Student: The target is a bacterial flavin reductase-like domain-containing protein: MPSHQPDAQAVDQVLHLFPQPVAVIGAVREGELGGLTAAWVTRVSVNPALIMVAVGHERHTWHLLETAACFSVSLLGEDQIPVGRLFGRHSRRDRDKWAEVDHILLGDGVPALAKCCARLLCEIEGRFTAGDHDCIVGRVSMAEVVDGPPALLMRGVDWIPGDDD

The starting design is a 74-residue minibinder: RKLTRKEKREIMEKQAEKLSKEYLEEFGEEVDESVVEEAIGYGLYTLRRIEKNGGSTPTEDVADLAFLIVLNMR

The two are predicted to dock like this:
Amino acid sequence: MPSHQPDAQAVDQVLHLFPQPVAVIGAVREGELGGLTAAWVTRVSVNPALIMVAVGHERHTWHLLETAACFSVSLLGEDQIPVGRLFGRHSRRDRDKWAEVDHILLGDGVPALAKCCARLLCEIEGRFTAGDHDCIVGRVSMAEVVDGPPALLMRGVDWIPGDDD
Amino acid sequence: RKLTRKEKREIMEKQAEKLSKEYLEEFGEEVDESVVEEAIGYGLYTLRRIEKNGGSTPTEDVADLAFLIVLNMR
């Protein structure tokens, strides 16, 4: 074999084993509220406390995050599937989504879910392109654990052929 | 009564195909078939975990969320 290119199926099988939280990312631009359901959210620094969100280049709400100074993270509980669906839908009007849920405003008007497992407000410190996604790094400036059921987690296919039989 | 894993998978497939069709109708873009296949896996894992933790949720709702998350990761 002249190449060290990994088998694409094997790569997907491995990477789909990484468990993911489900969060609603909130942002505001010139009074316009936006939000999106995201799964690629993780801590990337202990001191200072930094998190990173990866957003695909084709996402509608990406434009709000492209110019925002801050964003919120609202971690969904296992009883909040409908909220995840709401903010995961592709829509021309992000403002209508926030009108459908109880929310609060953090900092300078950044929307966040009133009901969720936990909330963060983050100040954006950097952005960089990673393949077909942009990574947005935020420093945690507000954090609150909110009471509720276990955090909603997702993971790709546990692929073992014949396992489900 | 609880659905079998096979029944859950069939629901996941049905919902992913339904949402793919709706996406095509609204945006004029076909959803890649790999999104459909990946969403089934995400949905089955998540539904199993919710049930293991003592929760209950419609299979169709988890299927829809899984599809939207996978689509949005692309």

How does it sit?

Tutor: All structures and outcomes here are predictions, with no measurements behind them. The binder's second helix lies along the target's Leu153 to Gly156 loop and reaches Glu78. Its third helix sets Leu65 and Ile69 against a largely nonpolar patch around target Met154, while its first touches target His90.

Student: I'll name the binder's mutations, then their target contacts. The first trial changes tyrosine 42 to phenylalanine and isoleucine 50 to valine. Tyr42 lies against Met154, Arg155 and Gly156, and Ile50 against Glu78 and Ile81. Is this a weaker or stronger partner?

Tutor: Much weaker, the predictions say. Phe42 trades Gly156 for His16, and Val50 loses Ile81. Either the missing hydroxyl or the shorter side chain could matter.

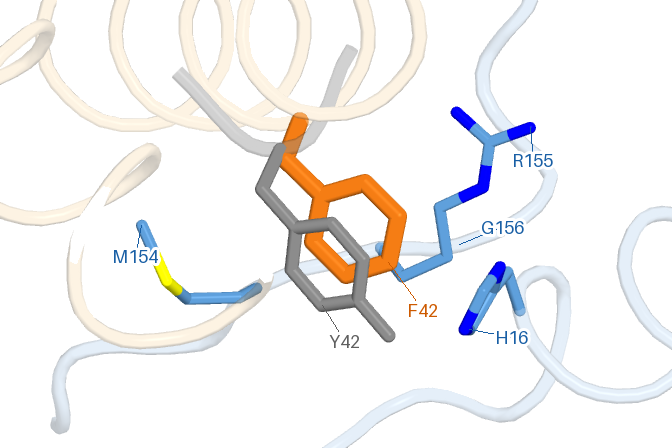
Tyrosine 42 to phenylalanine near His16, Met154 and Arg155, with the old side chain gray, the new orange and target residues blue. Here and below, any dashes link polar atoms that lie close in one sampled model; only those that persist from model to model count as bonds in the text.

Student: Back on the starting design, what would you anticipate from threonine 57 to isoleucine and isoleucine 69 to proline? Thr57 grazes Ile81; Ile69 nestles against Val22, Thr37 and Met154.

Tutor: A steep predicted decline, with no reliable placement on the target. Proline probably disrupts the third helix, though its effect isn't isolated.

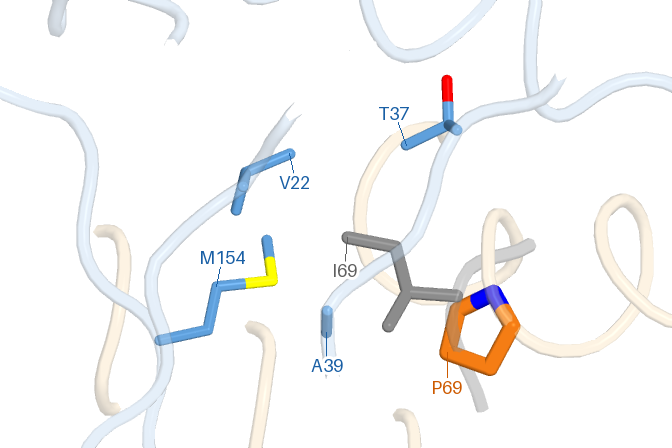
Isoleucine 69 to proline, overlaid on the earlier pose, near target Val22, Thr37 and Met154.

Student: Tyr23 touches His90, and Asn53 hydrogen-bonds to Glu78. Before I order tyrosine 23 to isoleucine with asparagine 53 to arginine, does it hurt?

Tutor: Yes, modelled binding suffers badly. Arg53 forms a salt bridge with Glu78, but Ile23 loses steady contact and the binder shifts, pulling its Thr46 off the target loop. Those losses seem to outweigh the bridge.

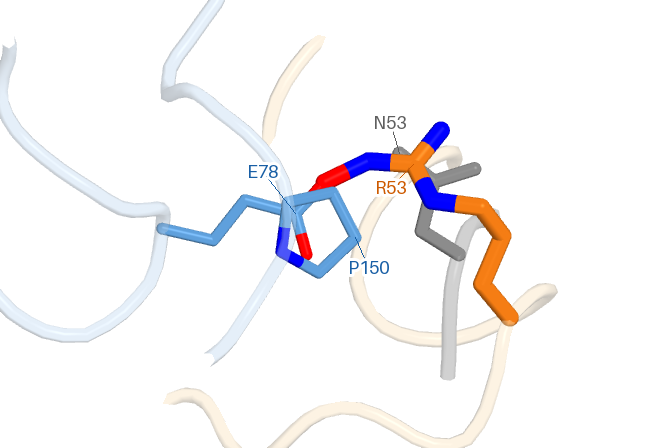
Asparagine 53 to arginine beside target Glu78 and Pro150.

Student: Is binding impaired by tyrosine 45 to aspartate with asparagine 72 to glutamine? Tyr45 rests on Met154 and Arg155; Asn72 hydrogen-bonds to His90 and Gly88's backbone.

Tutor: Yes, predicted binding is impaired. Asp45 pairs with Arg155 but leaves Met154, and Gln72 bonds to Thr37 and His133 instead. Binder Thr46 also loses its hydrogen bond, so the new polar contacts may be poor replacements.

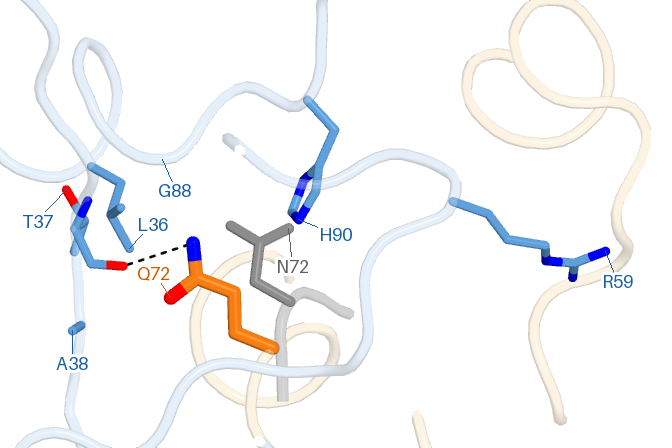
Asparagine 72 to glutamine among target Thr37, Gly88 and His90.

Student: Phe27 touches His90, and Arg49 touches Leu153. With phenylalanine 27 to glutamate and arginine 49 to glutamine, would you call the binder stronger or weaker?

Tutor: Weaker, as computed. Glu27 gains a salt bridge to Arg92, while Gln49 only brushes Glu78. The original packing was probably worth more.

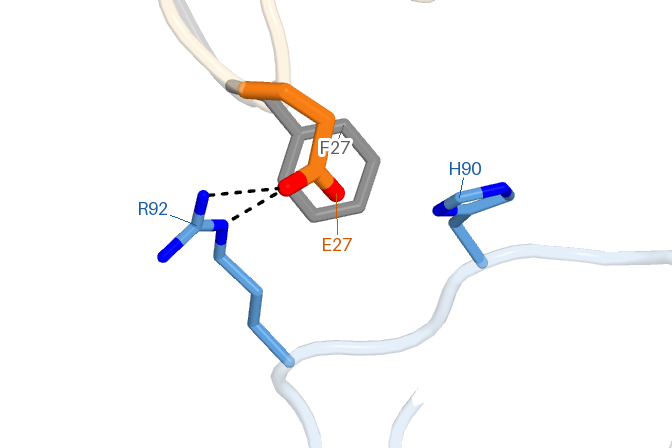
Phenylalanine 27 to glutamate near target His90 and Arg92.

Student: Do leucine 68 to valine and isoleucine 69 to glycine make a weaker or stronger partner? Leu68 meets Arg85, Gly88 and Arg89; Ile69 covers the nonpolar patch.

Tutor: Far weaker in the model, which finds no dependable pose. Glycine removes the packing side chain and likely loosens the helix.

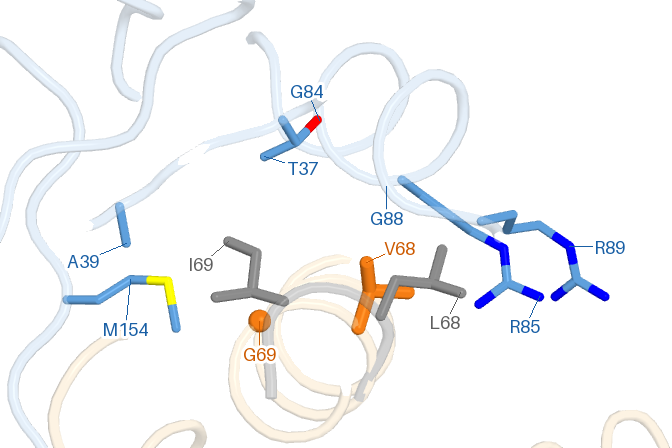
Leucine 68 to valine and isoleucine 69 to glycine near target Thr37, Arg85 and Met154.

Student: What would you expect from isoleucine 50 to lysine and leucine 65 to isoleucine? Ile50 contacts Glu78 and Ile81; Leu65 fits among Ile81, Gly84, Arg85 and Met154.

Tutor: A large drop in predicted binding, leaving the contacts uncertain. The patch may need leucine's shape, or lysine's charge may sit badly beside target Ile81.

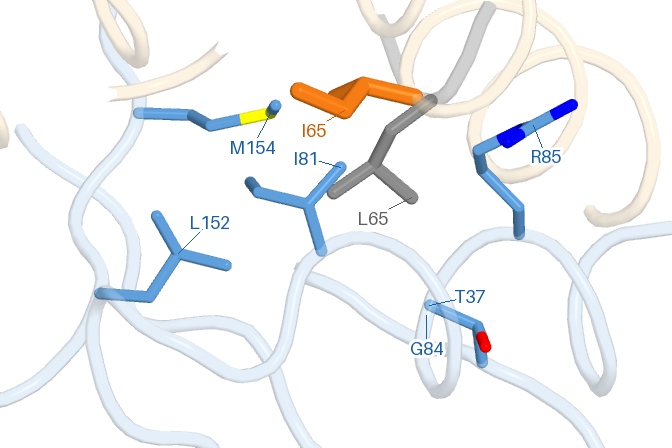
Leucine 65 to isoleucine, overlaid on the earlier pose, near target Ile81, Arg85 and Met154.

Student: Does leucine 65 to glycine with asparagine 72 to valine hurt? Leu65 fills that patch, and Asn72 bonds to Gly88 and His90.

Tutor: Yes, computed binding suffers greatly, and no convincing pose emerges. Glycine offers no side chain and valine's cannot hydrogen-bond, so two anchors probably go together.

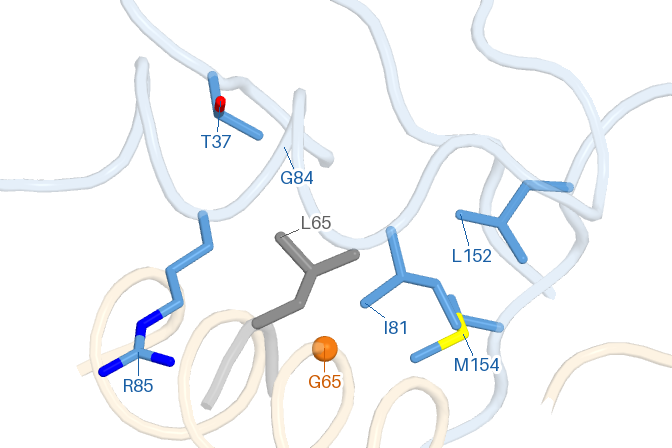
Leucine 65 to glycine near target Ile81, Gly84 and Met154.

Student: Tyr42 lies along Met154 to Gly156, and Ile69 spans Val22, Thr37 and Met154. Do tyrosine 42 to glutamate and isoleucine 69 to valine impair binding?

Tutor: They do, in the prediction. Glu42 hydrogen-bonds to Arg155's backbone but covers less of the loop, and Val69 keeps only Met154. Thinner packing is the likely cost.

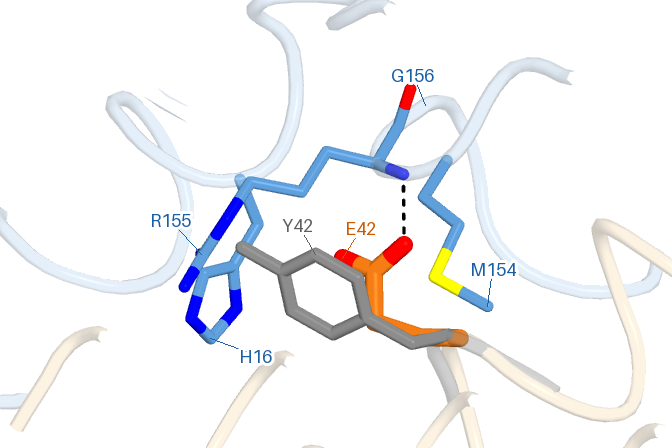
Tyrosine 42 to glutamate beside target Met154, Arg155 and Gly156.

Student: Stronger or weaker with phenylalanine 27 to asparagine and leucine 65 to serine? Phe27 leans on His90, and Leu65 on the nonpolar patch.

Tutor: Much weaker by prediction, with no trustworthy placement. Small, polar serine probably suits that patch poorly, though Asn27 may contribute.

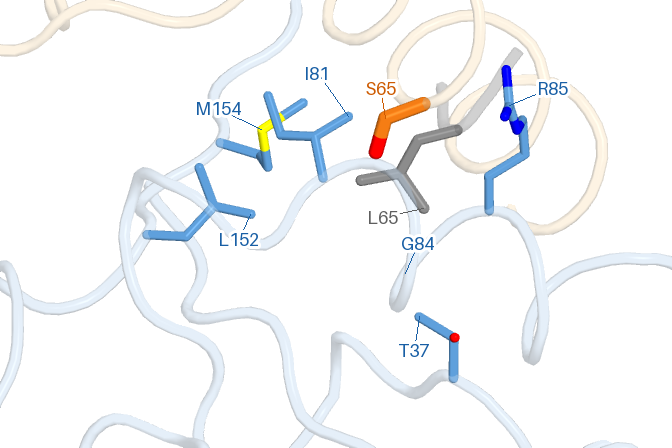
Leucine 65 to serine near target Ile81, Leu152 and Met154.

Student: Arg48 skims Asp158, and Asn53 bonds to Glu78. Do arginine 48 to valine and asparagine 53 to histidine give a weaker or stronger partner?

Tutor: Stronger, it appears from the model, so both carry forward into the best design so far. Val48 meets Ile160, His53 keeps the Glu78 bond while reaching Pro150, and binder Arg49 bonds to target Ala151's backbone. Added packing from either mutation could explain it.

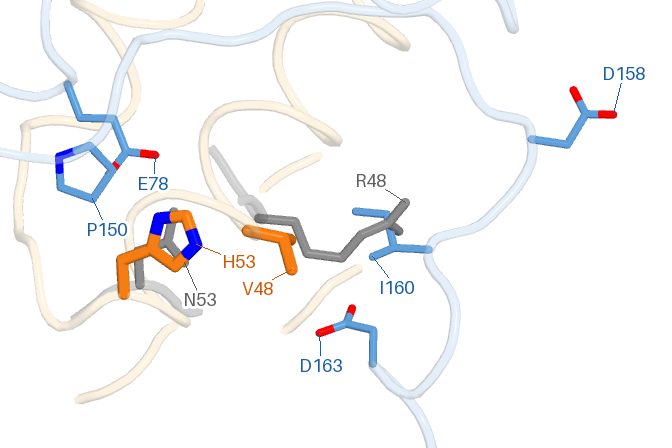
Arginine 48 to valine and asparagine 53 to histidine near target Glu78, Pro150 and Ile160.

Student: In that design, Phe27 only grazes His90, and Ile50 touches Glu78. What do you anticipate from phenylalanine 27 to glutamate and isoleucine 50 to valine?

Tutor: A sharp predicted decline, without a settled pose. Such modest contacts don't explain so large a loss.

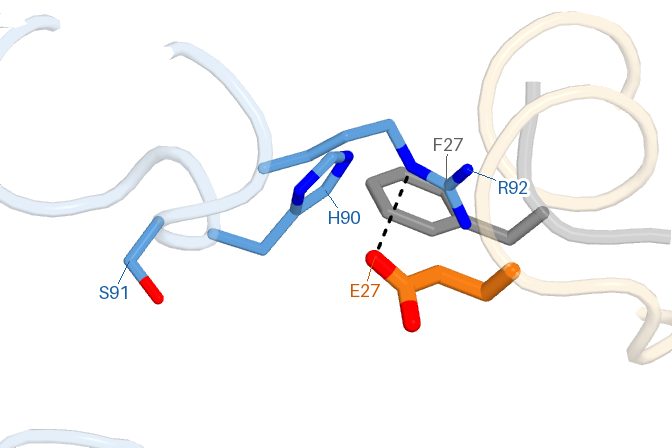
Phenylalanine 27 to glutamate beside target His90, Ser91 and Arg92.

Student: Does reverting histidine 53 to asparagine, with leucine 71 to isoleucine, hurt? His53 holds Glu78 and Pro150; Leu71 just reaches Arg59.

Tutor: Yes, modelled binding suffers severely, and the placement becomes unreliable. The starting design docks with Asn53, so the reversion seems an incomplete explanation; isoleucine may also suit the helix less well.

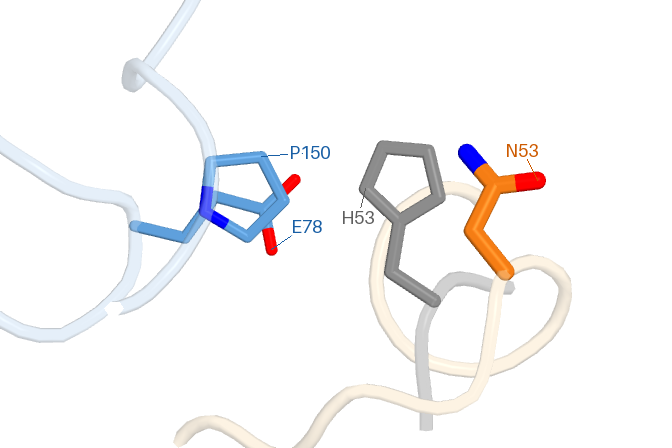
Histidine 53 to asparagine near target Glu78 and Pro150.

Student: Is binding impaired by glutamate 38 to aspartate and valine 62 to alanine? Glu38 touches and hydrogen-bonds to His16; Val62 contacts Ile81.

Tutor: No, predicted binding is about the same, though neither mutation is kept. Asp38 retains both interactions. Ala62 nearly loses Ile81, but binder Thr57 settles against it, perhaps compensating.

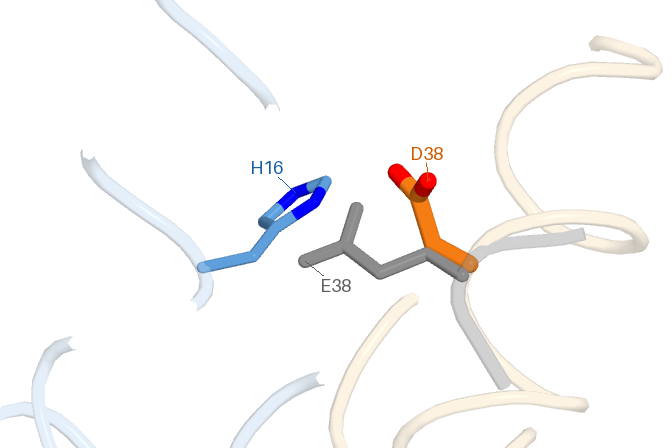
Glutamate 38 to aspartate beside target His16.

Student: With Glu38 on His16 and Val48 on Ile160, would glutamate 38 to serine and valine 48 to glutamate make a stronger or weaker binder?

Tutor: Weaker, as modelled. Ser38 keeps only the hydrogen bond and Glu48 finds no lasting partner, suggesting that lost packing matters.

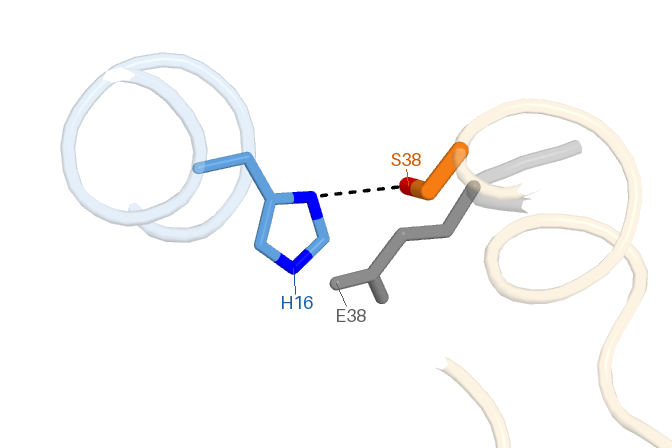
Glutamate 38 to serine beside target His16.

Student: Leu44 brushes Ile160; Met73 rests on Trp40, and its backbone bonds to His133. Is the partner weaker or stronger with leucine 44 to valine and methionine 73 to glutamine?

Tutor: Weaker, the prediction suggests. Val44 touches Asp158, while Gln73 keeps Trp40 and swaps the His133 bond for one to Gln20. These contacts don't clearly explain the decline.

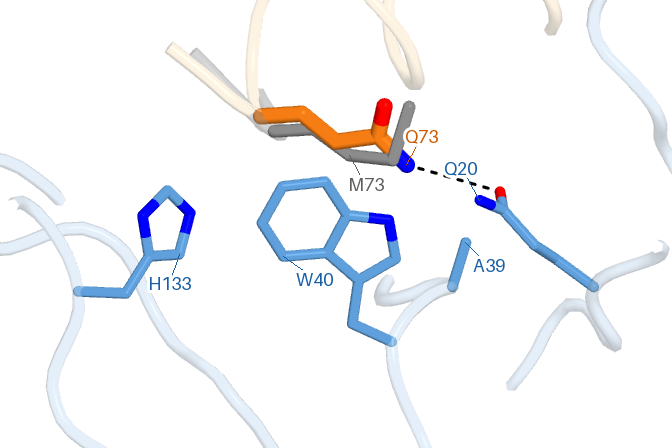
Methionine 73 to glutamine among target Gln20, Trp40 and His133.

Student: What would you anticipate from leucine 68 to aspartate with methionine 73 to glutamine? Leu68 lies against Arg85, Gly88 and Arg89, and Met73 meets Trp40 and His133.

Tutor: A predicted improvement on the best design so far, and both are kept. Asp68 touches only Gly88, Gln73 again meets Gln20 and Trp40, and binder Tyr42 also bonds to Gln20. Aspartate may suit the nearby target arginines, although it shows no salt bridge. Since Gln73 also appears in the previous, weaker variant, its companion mutation seems to matter, but neither is tested alone.

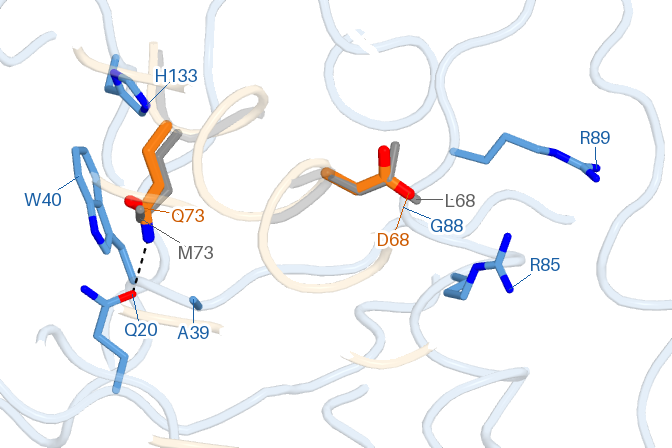
Leucine 68 to aspartate and methionine 73 to glutamine near target Gln20, Trp40, Arg85 and Gly88.

Student: Which design is best overall?

Tutor: That one, carrying Val48, His53, Asp68 and Gln73. It is predicted to bind far better than the start, with a confidently modelled interface: RKLTRKEKREIMEKQAEKLSKEYLEEFGEEVDESVVEEAIGYGLYTLVRIEKHGGSTPTEDVADLAFDIVLNQR

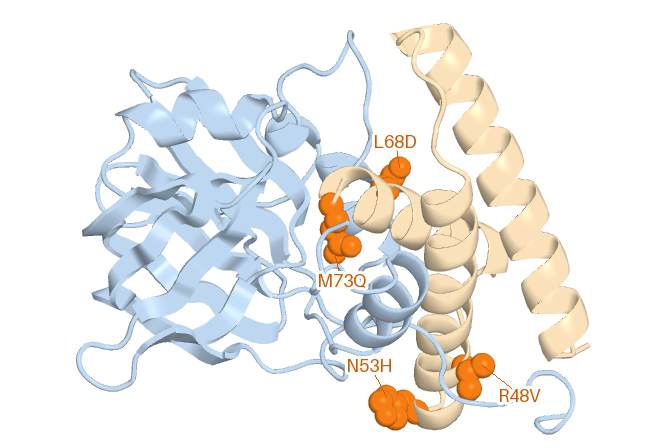
The final complex, with the target pale blue, the binder pale orange and changed side chains as orange spheres.

Student: So what does this target want from a binder?

Tutor: The predictions favor bulky nonpolar side chains at binder positions 65 and 69, against the target's Met154 patch, and tyrosines at 42 and 45 along the adjoining loop. Around that core, they favor hydrogen bonds from binder Thr46, His53, Asn72 and Gln73, aromatics at 23 and 27 near target His90, and isoleucine at 50. Valine suits 48, aspartate suits 68, and either acid serves at 38. Because the mutations come in pairs, each preference is an inference.

The predictions argue against proline or glycine in the third helix, shrinking the core side chains, and giving up packing to gain a salt bridge.